# A nanobody against a DUF3253 domain-containing protein

A tryptophan marks the binding site studied here on the DUF3253 domain-containing protein of *Aquiflexum gelatinilyticum*. It belongs to a helical surface that mixes hydrophobic and charged side chains and is flanked by loops. The binder is a nanobody of 113 residues. All structures and effects described below are computed from models of the interface, and none is measured.

Target sequence: MANFPDSENPNILTLAIMEMCRVRKGEEFRPEDVVKWLFPESWEYFVEDVHAAMDDLQKKGKIEVLENGEPVCSEGFANADLRIRSKS

Starting nanobody: QVQLVESGGGLVQPGRSLRLSCAASGYTISDSLVAWYRQAPGKQRELVASIFSSGTTDYADSVKGRFTISRDNGKNTVYLQMNSLKPEDTAVYYCNVREINYWGQGTQVTVSS

Structure prediction before any mutation:
């Protein structure tokens, strides 16, 4: 299980999600797109970590998380088809 | 046409320093995520250091405290200052501009006594 640093200092996945939000300017992207971008040869090992970063950002109100085009609460995520969008 | 040119690699003794440069042309990198990766023979390419559009930096644990990434927007260039080099730092170093997913050709760093 991957270890995240203390929330007082953002980790690289938190920073990368926010960077992709800036670049995509309202377009949705998958959490997997972030780790594929950063770690193209080993991204699969970071999938749980990027989902954790996504959950944290959603709880802090920094991003929206969508399932099948609809906003969802981060608690109880059960499937693999999640999208991230910047908050307007 | 976009080009990224890495330079500054070489053969050095352990404990010495090198400064790598990633000079961009055809694209302004001042607001881009730029990252340095390295690949040793027979190993996967690994992320070493990142400088985000905000100016925030991040480092792999193996280089934290020894390497510093920086950006000079006036020269459209990103640098990697590598201090206290170890044989384990031997690799080809690549820069990448994430917004366009563009890689340079790489520069060889060899740390050997």
């Amino acid at each position: 299980m991957a270890n995240f640093p203390d929330s007082e200092n953002p980790n690289i996945l938190t920073l990368a999600i926010m960077e992709m939000c800036r670049v995509r300017k309202g377009e949705e992207f998958r959490p997997e797109d972030v780790v594929k971008w950063l770690f193209p040869e080993s991204w699969e090992y970071f999938v749980e970590d990027v989902h954790a970063a996504m959950d944290d950002l959603q709880k802090k109100g920094k991003i929206e998380v969508l399932e099948n085009g609809e906003p969802v609460c981060s608690e109880g995520f059960a499937n693999a088809d999640l999208r991230i969008r910047s908050k307007s | 046409q976009v080009q990224l040119v890495e330079s500054g690699g070489g053969l050095v003794q352990p404990g010495r320093s090198l400064r790598l440069s990633c000079a961009a042309s055809g694209y302004t990198i001042s607001d881009s995520l730029v990252a340095w990766y390295r690949q040793a023979p027979g190993k996967q390419r690994e992320l070493v250091a990142s400088i985000f559009s905000s100016g925030t930096t991040d480092y792999a644990d193996s280089v934290k405290g020894r390497f510093t990434i920086s950006r000079d927007n006036g020269k459209n260039t990103v640098y990697l200052q590598m201090n206290s080099l170890k044989p384990e730092d031997t690799a080809v170093y690549y820069c990448n501009v994430r917004e366009i997913n563009y890689w340079g050709q790489g520069t060889q760093v060899t740390v050997s006594s």

Residues are numbered sequentially along each chain, without an antibody numbering scheme. In the starting model, the target's Trp37 lies against the binder's Leu33 in CDR1 and Arg98 in CDR3. CDR2 covers the target's helical stretch from Ile12 to Arg22, while the framework meets its Leu38, Phe39 and Glu41. Each mutant is made from, and compared with, the best design so far, called the baseline.

## D58S

Given D58S, the mutant is expected to roughly equal the baseline in binding the target. The binder's Asp58, in CDR2, rests against the target's Ile12, and serine keeps that contact. The carboxylate appears to add little beside this hydrophobic neighbour. The baseline is unchanged.

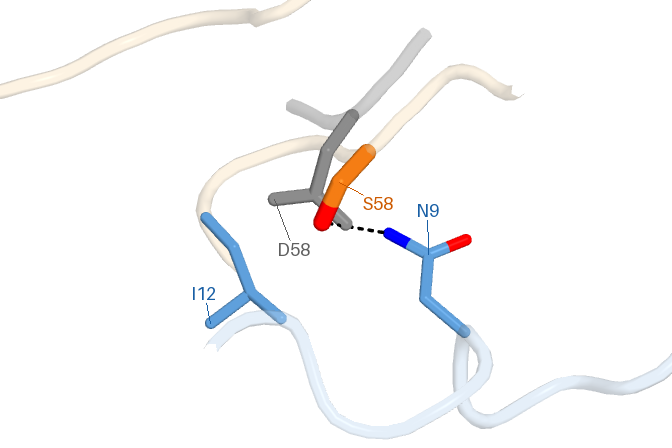
The binder's D58S near the target's Asn9 and Ile12, with the old side chain gray, the new one orange and target residues blue, as in all close-ups. Each close-up shows one of several predicted models, with close polar atoms joined by dashes; only those that persist from model to model count as bonds in the text.

## E99A

E99A makes no appreciable difference to predicted complex formation. Alanine at this CDR3 position preserves the contact with the target's Val23 but gives up the glutamate's salt bridge to Arg22. That bridge seems dispensable in the starting design, which remains the baseline.

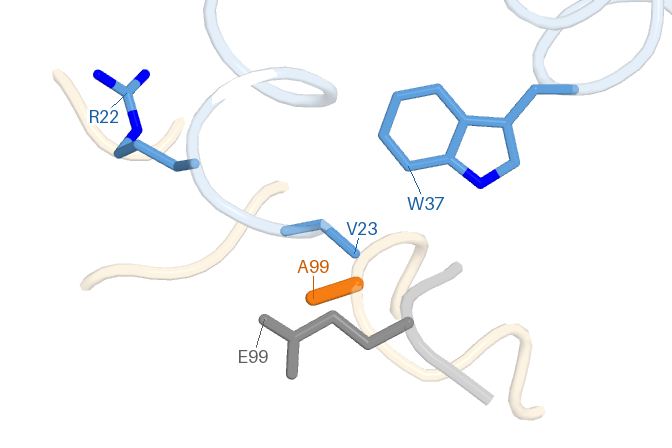
E99A near the target's Arg22, Val23 and Trp37.

## F52T, D58Y and R98Y

Next to the baseline, the mutant combining F52T, D58Y and R98Y is predicted to bind worse. The edits alter the binder's contacts with the target's Ile12, Leu15, Ala16 and Glu19 (Phe52), Ile12 (Asp58) and Trp37 (Arg98). The mutant cannot be placed reliably, so its new contacts are unknown and no single edit can be blamed.

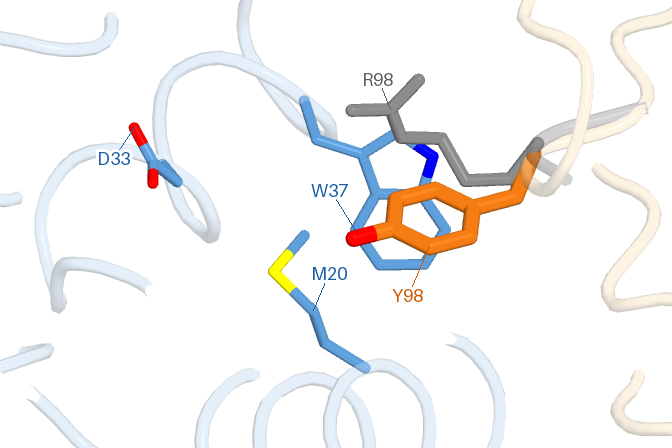
R98Y, laid onto the earlier design's pose, near the target's Met20, Asp33 and Trp37.

## F52V, D58S and E99D

Given F52V, D58S and E99D, the mutant is expected to surpass the baseline. The binder's smaller Val52 retains the target's Leu15 and Glu19 but releases Ile12 and Ala16. Ser58 still touches Ile12 and now hydrogen-bonds to the backbone of Pro10. Asp99 loses the glutamate's contacts with Arg22 and Val23 in this model and sits near the like-charged Glu19.

Elsewhere, the binder's Tyr59 and Lys64 reach the target's Asn9, the former with a backbone hydrogen bond, while the binder's Leu33 loses its backbone bond to Glu19. Less bulk at position 52 may let CDR2 settle toward the Asn9 loop, although no edit can be credited separately. All three are carried forward.

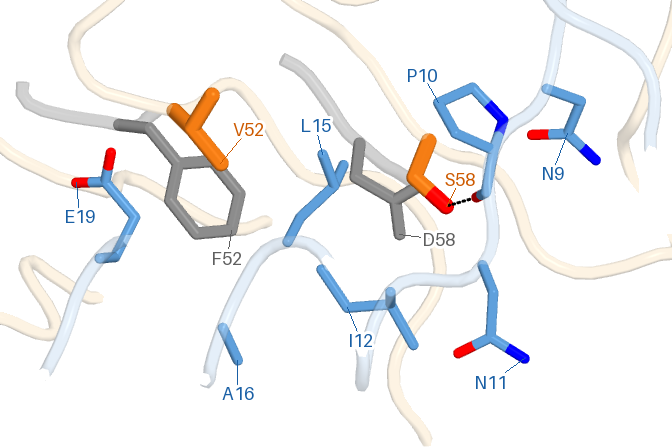
F52V and D58S beside the target's Asn9, Pro10, Ile12, Leu15 and Glu19.

## S53Y, S58N and Y59N

S53Y, S58N and Y59N together bring a large predicted loss in complex formation. In the baseline, the binder's Ser53 hydrogen-bonds to the target's Glu19 and Arg22, while Ser58 and Tyr59 hold the target's Pro10 and Asn9. No dependable pose emerges, perhaps because both ends of the CDR2 contact are disturbed at once.

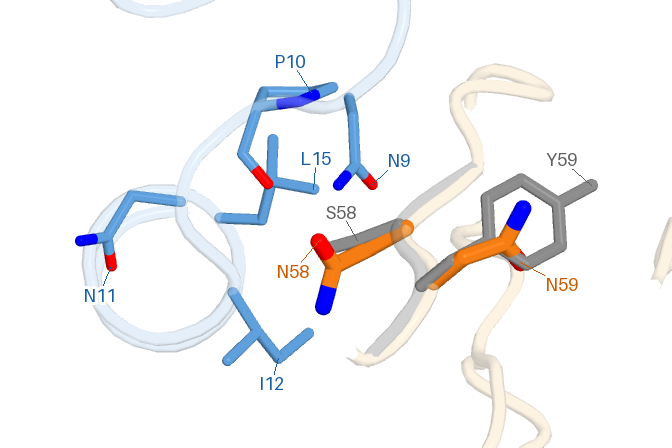
S58N and Y59N, laid onto the earlier design's pose, near the target's Asn9, Pro10 and Ile12.

## Y59W

Next to the baseline, the Y59W mutant is predicted to bind better. Tryptophan keeps the tyrosine's contact and backbone hydrogen bond with the target's Asn9 and extends to Glu8. The binder's Ser58 also gains a hydrogen bond to Asn9, while its Lys64 loses touch with that residue. The broader indole ring plausibly covers more of this loop. Y59W joins the baseline.

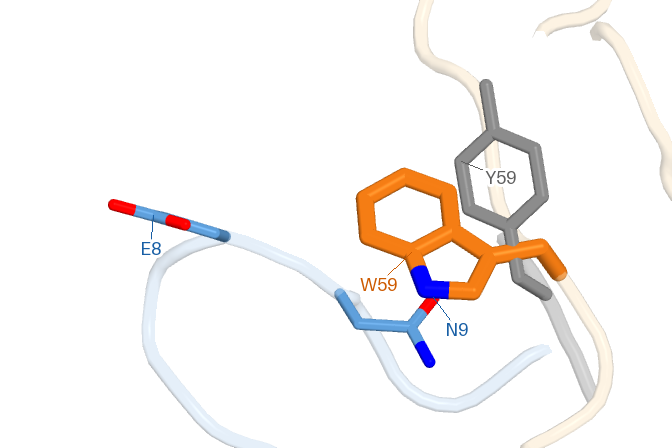
Y59W beside the target's Glu8 and Asn9.

## S58L, R98Y and D99G

Given S58L, R98Y and D99G, the mutant is expected to fall far short of the baseline. Leucine lacks the hydroxyl that the binder's Ser58 offers the target's Asn9 and Pro10. In the current baseline, the binder's Arg98 both touches and hydrogen-bonds to the target's Trp37, and Asp99 reaches Val23 and forms a salt bridge with Arg22, though still near Glu19. With no credible pose, the edits' separate costs remain unknown.

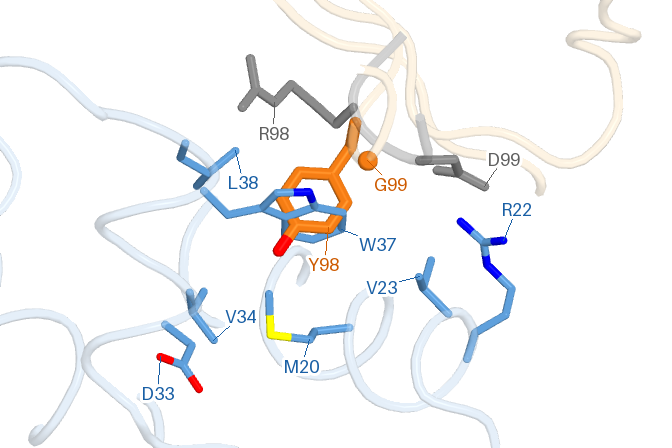
R98Y and D99G, laid onto the earlier design's pose, near the target's Arg22, Val23 and Trp37.

## S53Q, R98N and D99N

For S53Q, R98N and D99N, the computed consequence is a large loss. All three replacements can form hydrogen bonds, but they lengthen the binder's side chain facing the target's Glu19, shorten the one along Trp37 and neutralize the partner of Arg22. The pose becomes uncertain, suggesting that polarity alone cannot substitute for length and charge.

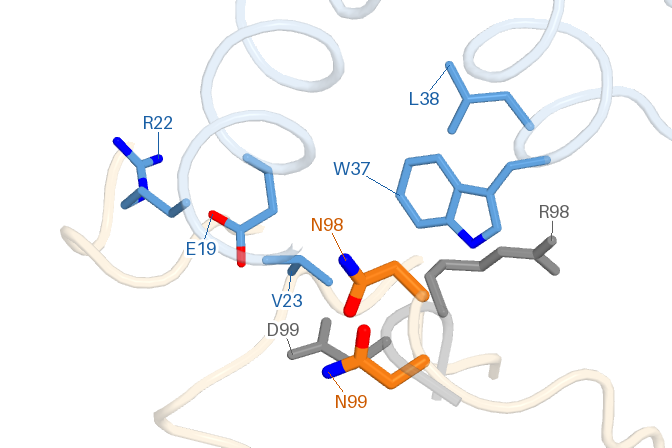
R98N and D99N near the target's Glu19, Arg22 and Trp37.

## S32Y

Next to the baseline, the S32Y mutant is predicted to bind worse. This CDR1 position only grazes the target's Glu19 and Arg22, whether it holds serine or tyrosine. The binder's Leu33 gains the target's Ala16, but its Ser53 no longer lies snugly against Arg22. The ring may shift its neighbours without adding a useful contact itself.

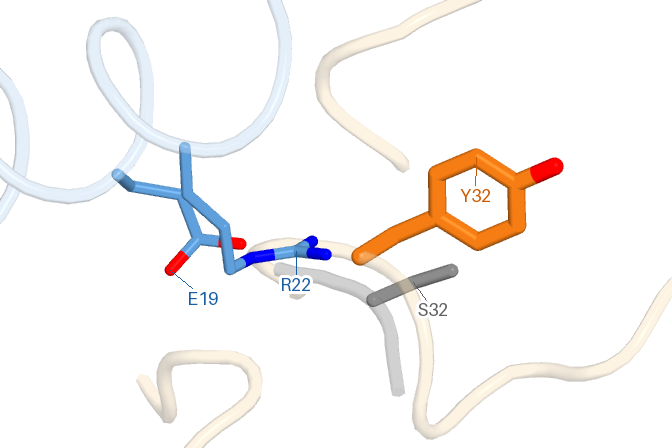
S32Y near the target's Glu19 and Arg22.

## T57M

Given T57M, the mutant is expected to fall short of the baseline. Threonine and methionine alike merely brush the target's Pro10 from this CDR2 position, and the contacts do not explain the loss.

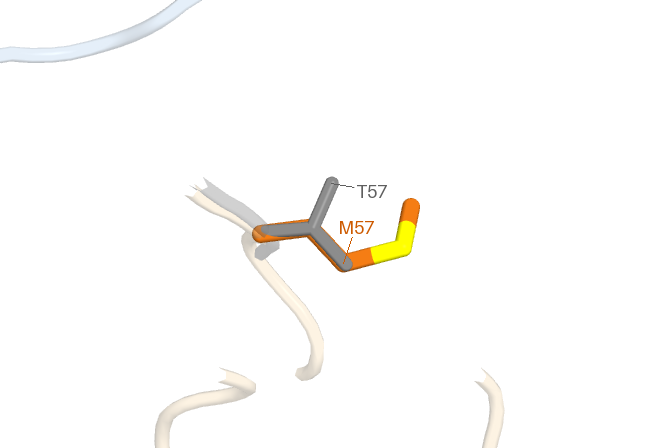
T57M, with no target residue close enough to be drawn.

## D31L, S53G and R98P

D31L, S53G and R98P together carry a large predicted penalty. The binder's Asp31 bonds to the target's Arg22 through its backbone, which leucine could in principle still do. Glycine, however, removes the hydroxyl facing Glu19 and Arg22, and proline removes both the long side chain and the backbone NH beside Trp37. Any of these edits could contribute to the absence of a reliable pose.

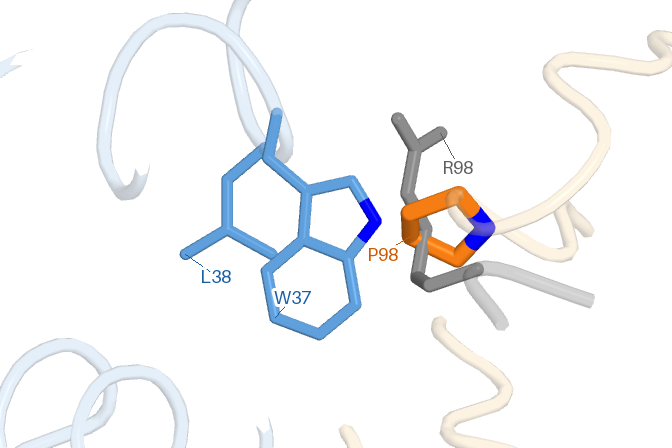
R98P near the target's Trp37 and Leu38.

## S50Y

Next to the baseline, the S50Y mutant is predicted to bind far worse. The binder's Ser50, in CDR2, only skims the target's Ile12. Tyrosine presses against Ile12, Leu15 and Leu38 and hydrogen-bonds to the backbone of Ile12 and Ala16. These added contacts do not account for the loss, but the ring may be crowding a space better suited to a small residue.

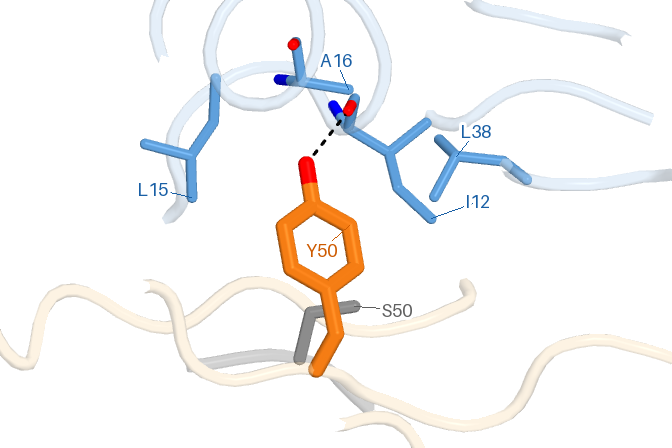
S50Y among the target's Ile12, Leu15, Ala16 and Leu38.

## S32Y, L33V and S53G

Given S32Y, L33V and S53G, the mutant is expected to trail the baseline by a wide margin, and its position on the target is unresolved. S32Y is already unfavorable alone. Here the binder also has a shorter side chain facing the target's Glu19 and Trp37 and lacks the Ser53 hydroxyl, either of which might deepen the loss.

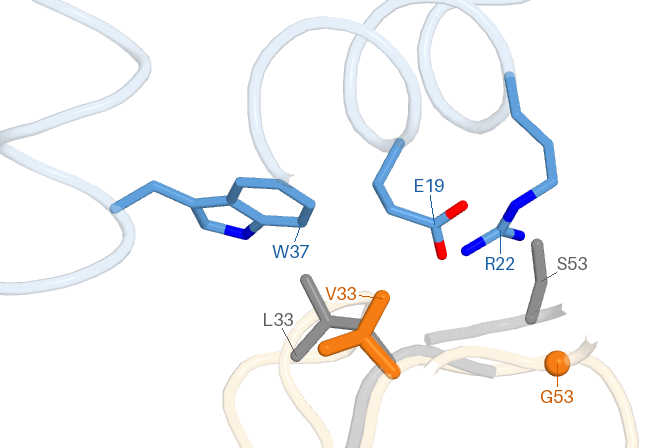
L33V and S53G, laid onto the earlier design's pose, near the target's Glu19, Arg22 and Trp37.

## S50T, S58P and D99G

The modelled effect of S50T, S58P and D99G is a large loss. Threonine adds a methyl group near the target's Ile12, proline removes the hydroxyl beside Asn9 and Pro10, and glycine removes the charge opposite Arg22. Proline and glycine may also reshape the binder's loops, but no trustworthy pose is available to distinguish these possibilities.

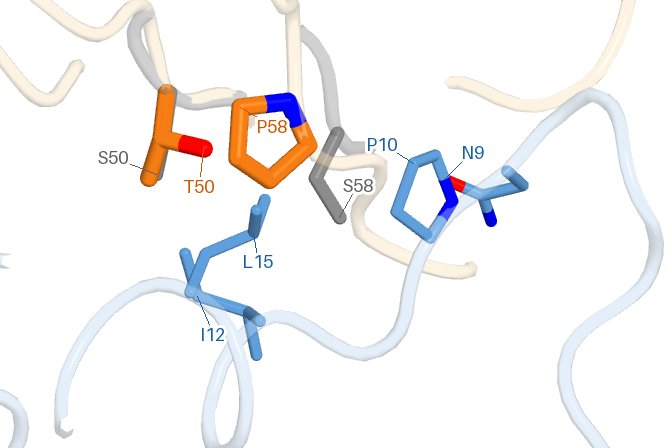
S58P and S50T, laid onto the earlier design's pose, near the target's Asn9, Pro10, Ile12 and Leu15.

## L33K

Next to the baseline, the L33K mutant is predicted to bind far worse, with no well-defined pose. The binder's Leu33 lies against the target's Glu19 and Trp37. Although lysine might seem a partner for the glutamate, the surroundings are largely hydrophobic, and burying a charge there probably costs more than an ion pair returns.

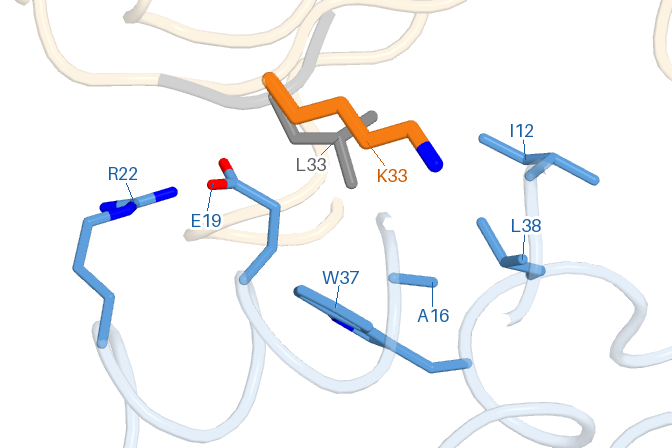
L33K, laid onto the earlier design's pose, among the target's Ile12, Ala16, Glu19, Trp37 and Leu38.

## V52K

Given V52K, the mutant is expected to fall well below the baseline, and it cannot be positioned with confidence. The binder's Val52 rests against the target's Leu15 and Glu19. Both valine and phenylalanine support a pose here, which suggests that the site wants nonpolar surface more than a counter-charge for Glu19.

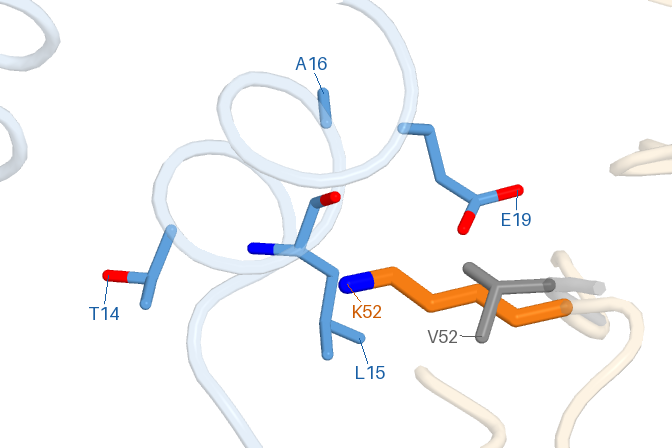
V52K, laid onto the earlier design's pose, near the target's Leu15, Ala16 and Glu19.

## T56N

T56N causes a large predicted loss in complex formation and leaves the pose in doubt. The binder's Thr56, in CDR2, sits against the target's Leu15. Asparagine is similar in size but lacks threonine's methyl group and branching, so it may be a poor partner for the leucine.

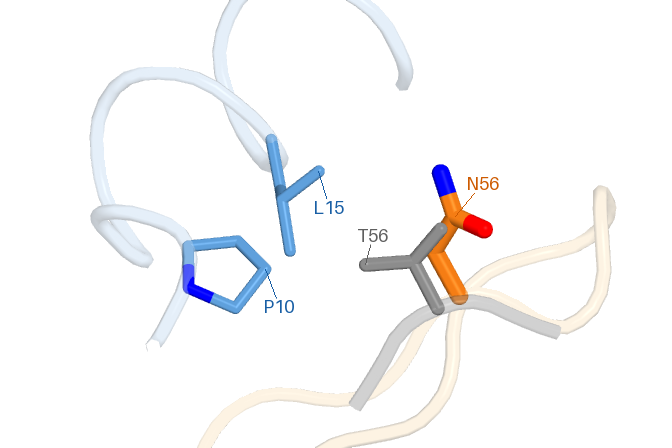
T56N near the target's Pro10 and Leu15.

## D99V

Next to the baseline, the D99V mutant is predicted to bind far worse. Valine keeps the contact with the target's Val23 and removes the like charge near Glu19, but forfeits the salt bridge to Arg22. The binder's Val52 and Ser53 also lose close packing with the target's Glu19 and Arg22, respectively, while its Leu33 gains Ala16.

Because alanine is tolerated here in the starting design, the lost bridge is not a sufficient explanation. It may matter more in the remodelled interface, or branched valine may displace the neighbouring loops.

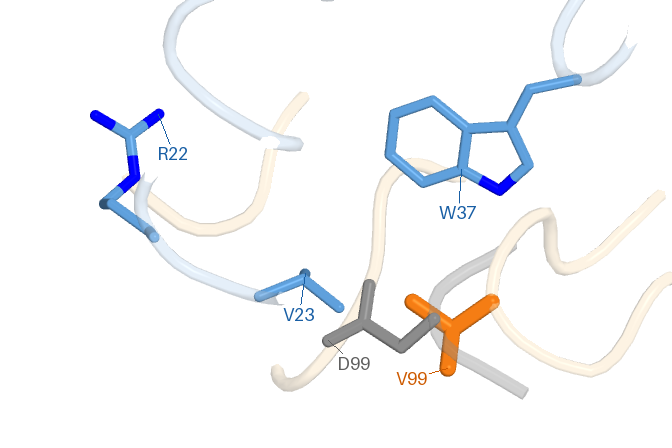
D99V near the target's Arg22, Val23 and Trp37.

## L33F

Given L33F, the mutant is expected to surpass the baseline. Phenylalanine retains the leucine's contacts with the target's Glu19 and Trp37 and also reaches Ile12, Ala16 and Leu38. The ring appears to fill a hydrophobic hollow that leucine only partly occupies. The edit is kept.

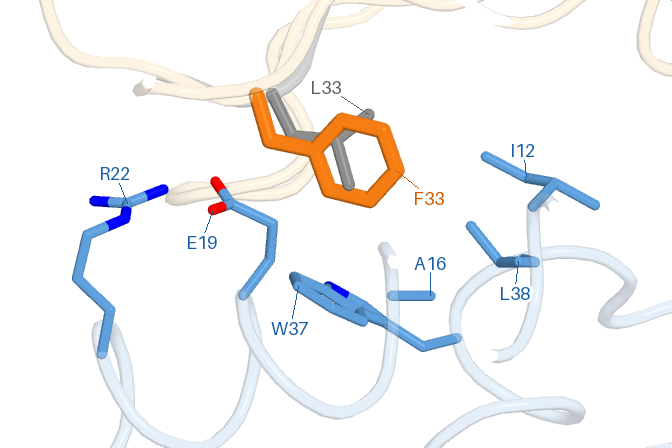
L33F among the target's Ile12, Ala16, Glu19, Trp37 and Leu38.

## The resulting design

The best design overall carries L33F, F52V, D58S, Y59W and E99D. It is predicted to bind far better than the starting nanobody, and its interface is modelled with confidence.

Final nanobody: QVQLVESGGGLVQPGRSLRLSCAASGYTISDSFVAWYRQAPGKQRELVASIVSSGTTSWADSVKGRFTISRDNGKNTVYLQMNSLKPEDTAVYYCNVRDINYWGQGTQVTVSS

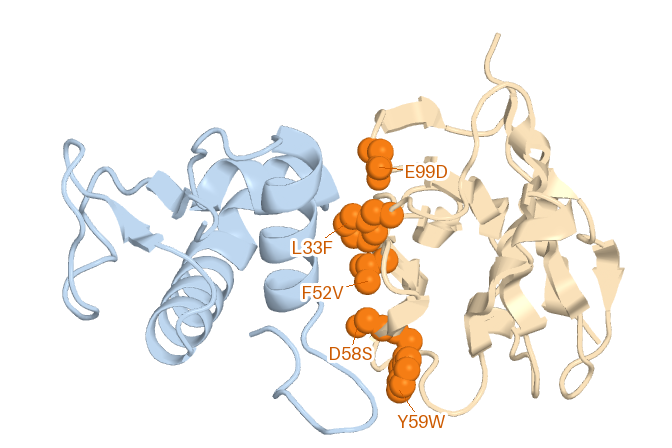
The whole final complex, with the target pale blue, the binder pale orange and side chains that differ from the start as orange spheres.

## What the target wants from a binder

The predictions favor aromatic side chains at two binder positions: Phe33, between the target's Ile12, Ala16, Trp37 and Leu38, and Trp59, against its Glu8 and Asn9. Around the target's Leu15 they favor compact side chains with nonpolar surface, namely the binder's Val52 and Thr56.

The modelled polar contacts rely on short side chains. The binder's Ser53 meets the target's Glu19 and Arg22, Ser58 meets Asn9 and Pro10, and Asp99 pairs with Arg22. The binder's longer Arg98 lies along Trp37, while its framework residues Tyr37, Arg45 and Leu47 hold the target's Leu38, Glu41 and Phe39, respectively. Ser53 and Arg98 are changed only alongside other edits, and these framework residues not at all, so their individual importance is uncertain.

The predictions disfavor lysine at binder positions 33 and 52, despite the nearby target glutamate, as well as asparagine at 56 and valine at 99. They also disfavor tyrosine at 32 or 50 and methionine at 57, where the original small residues scarcely reach the target. Added bulk appears useful only where the target has room to receive it.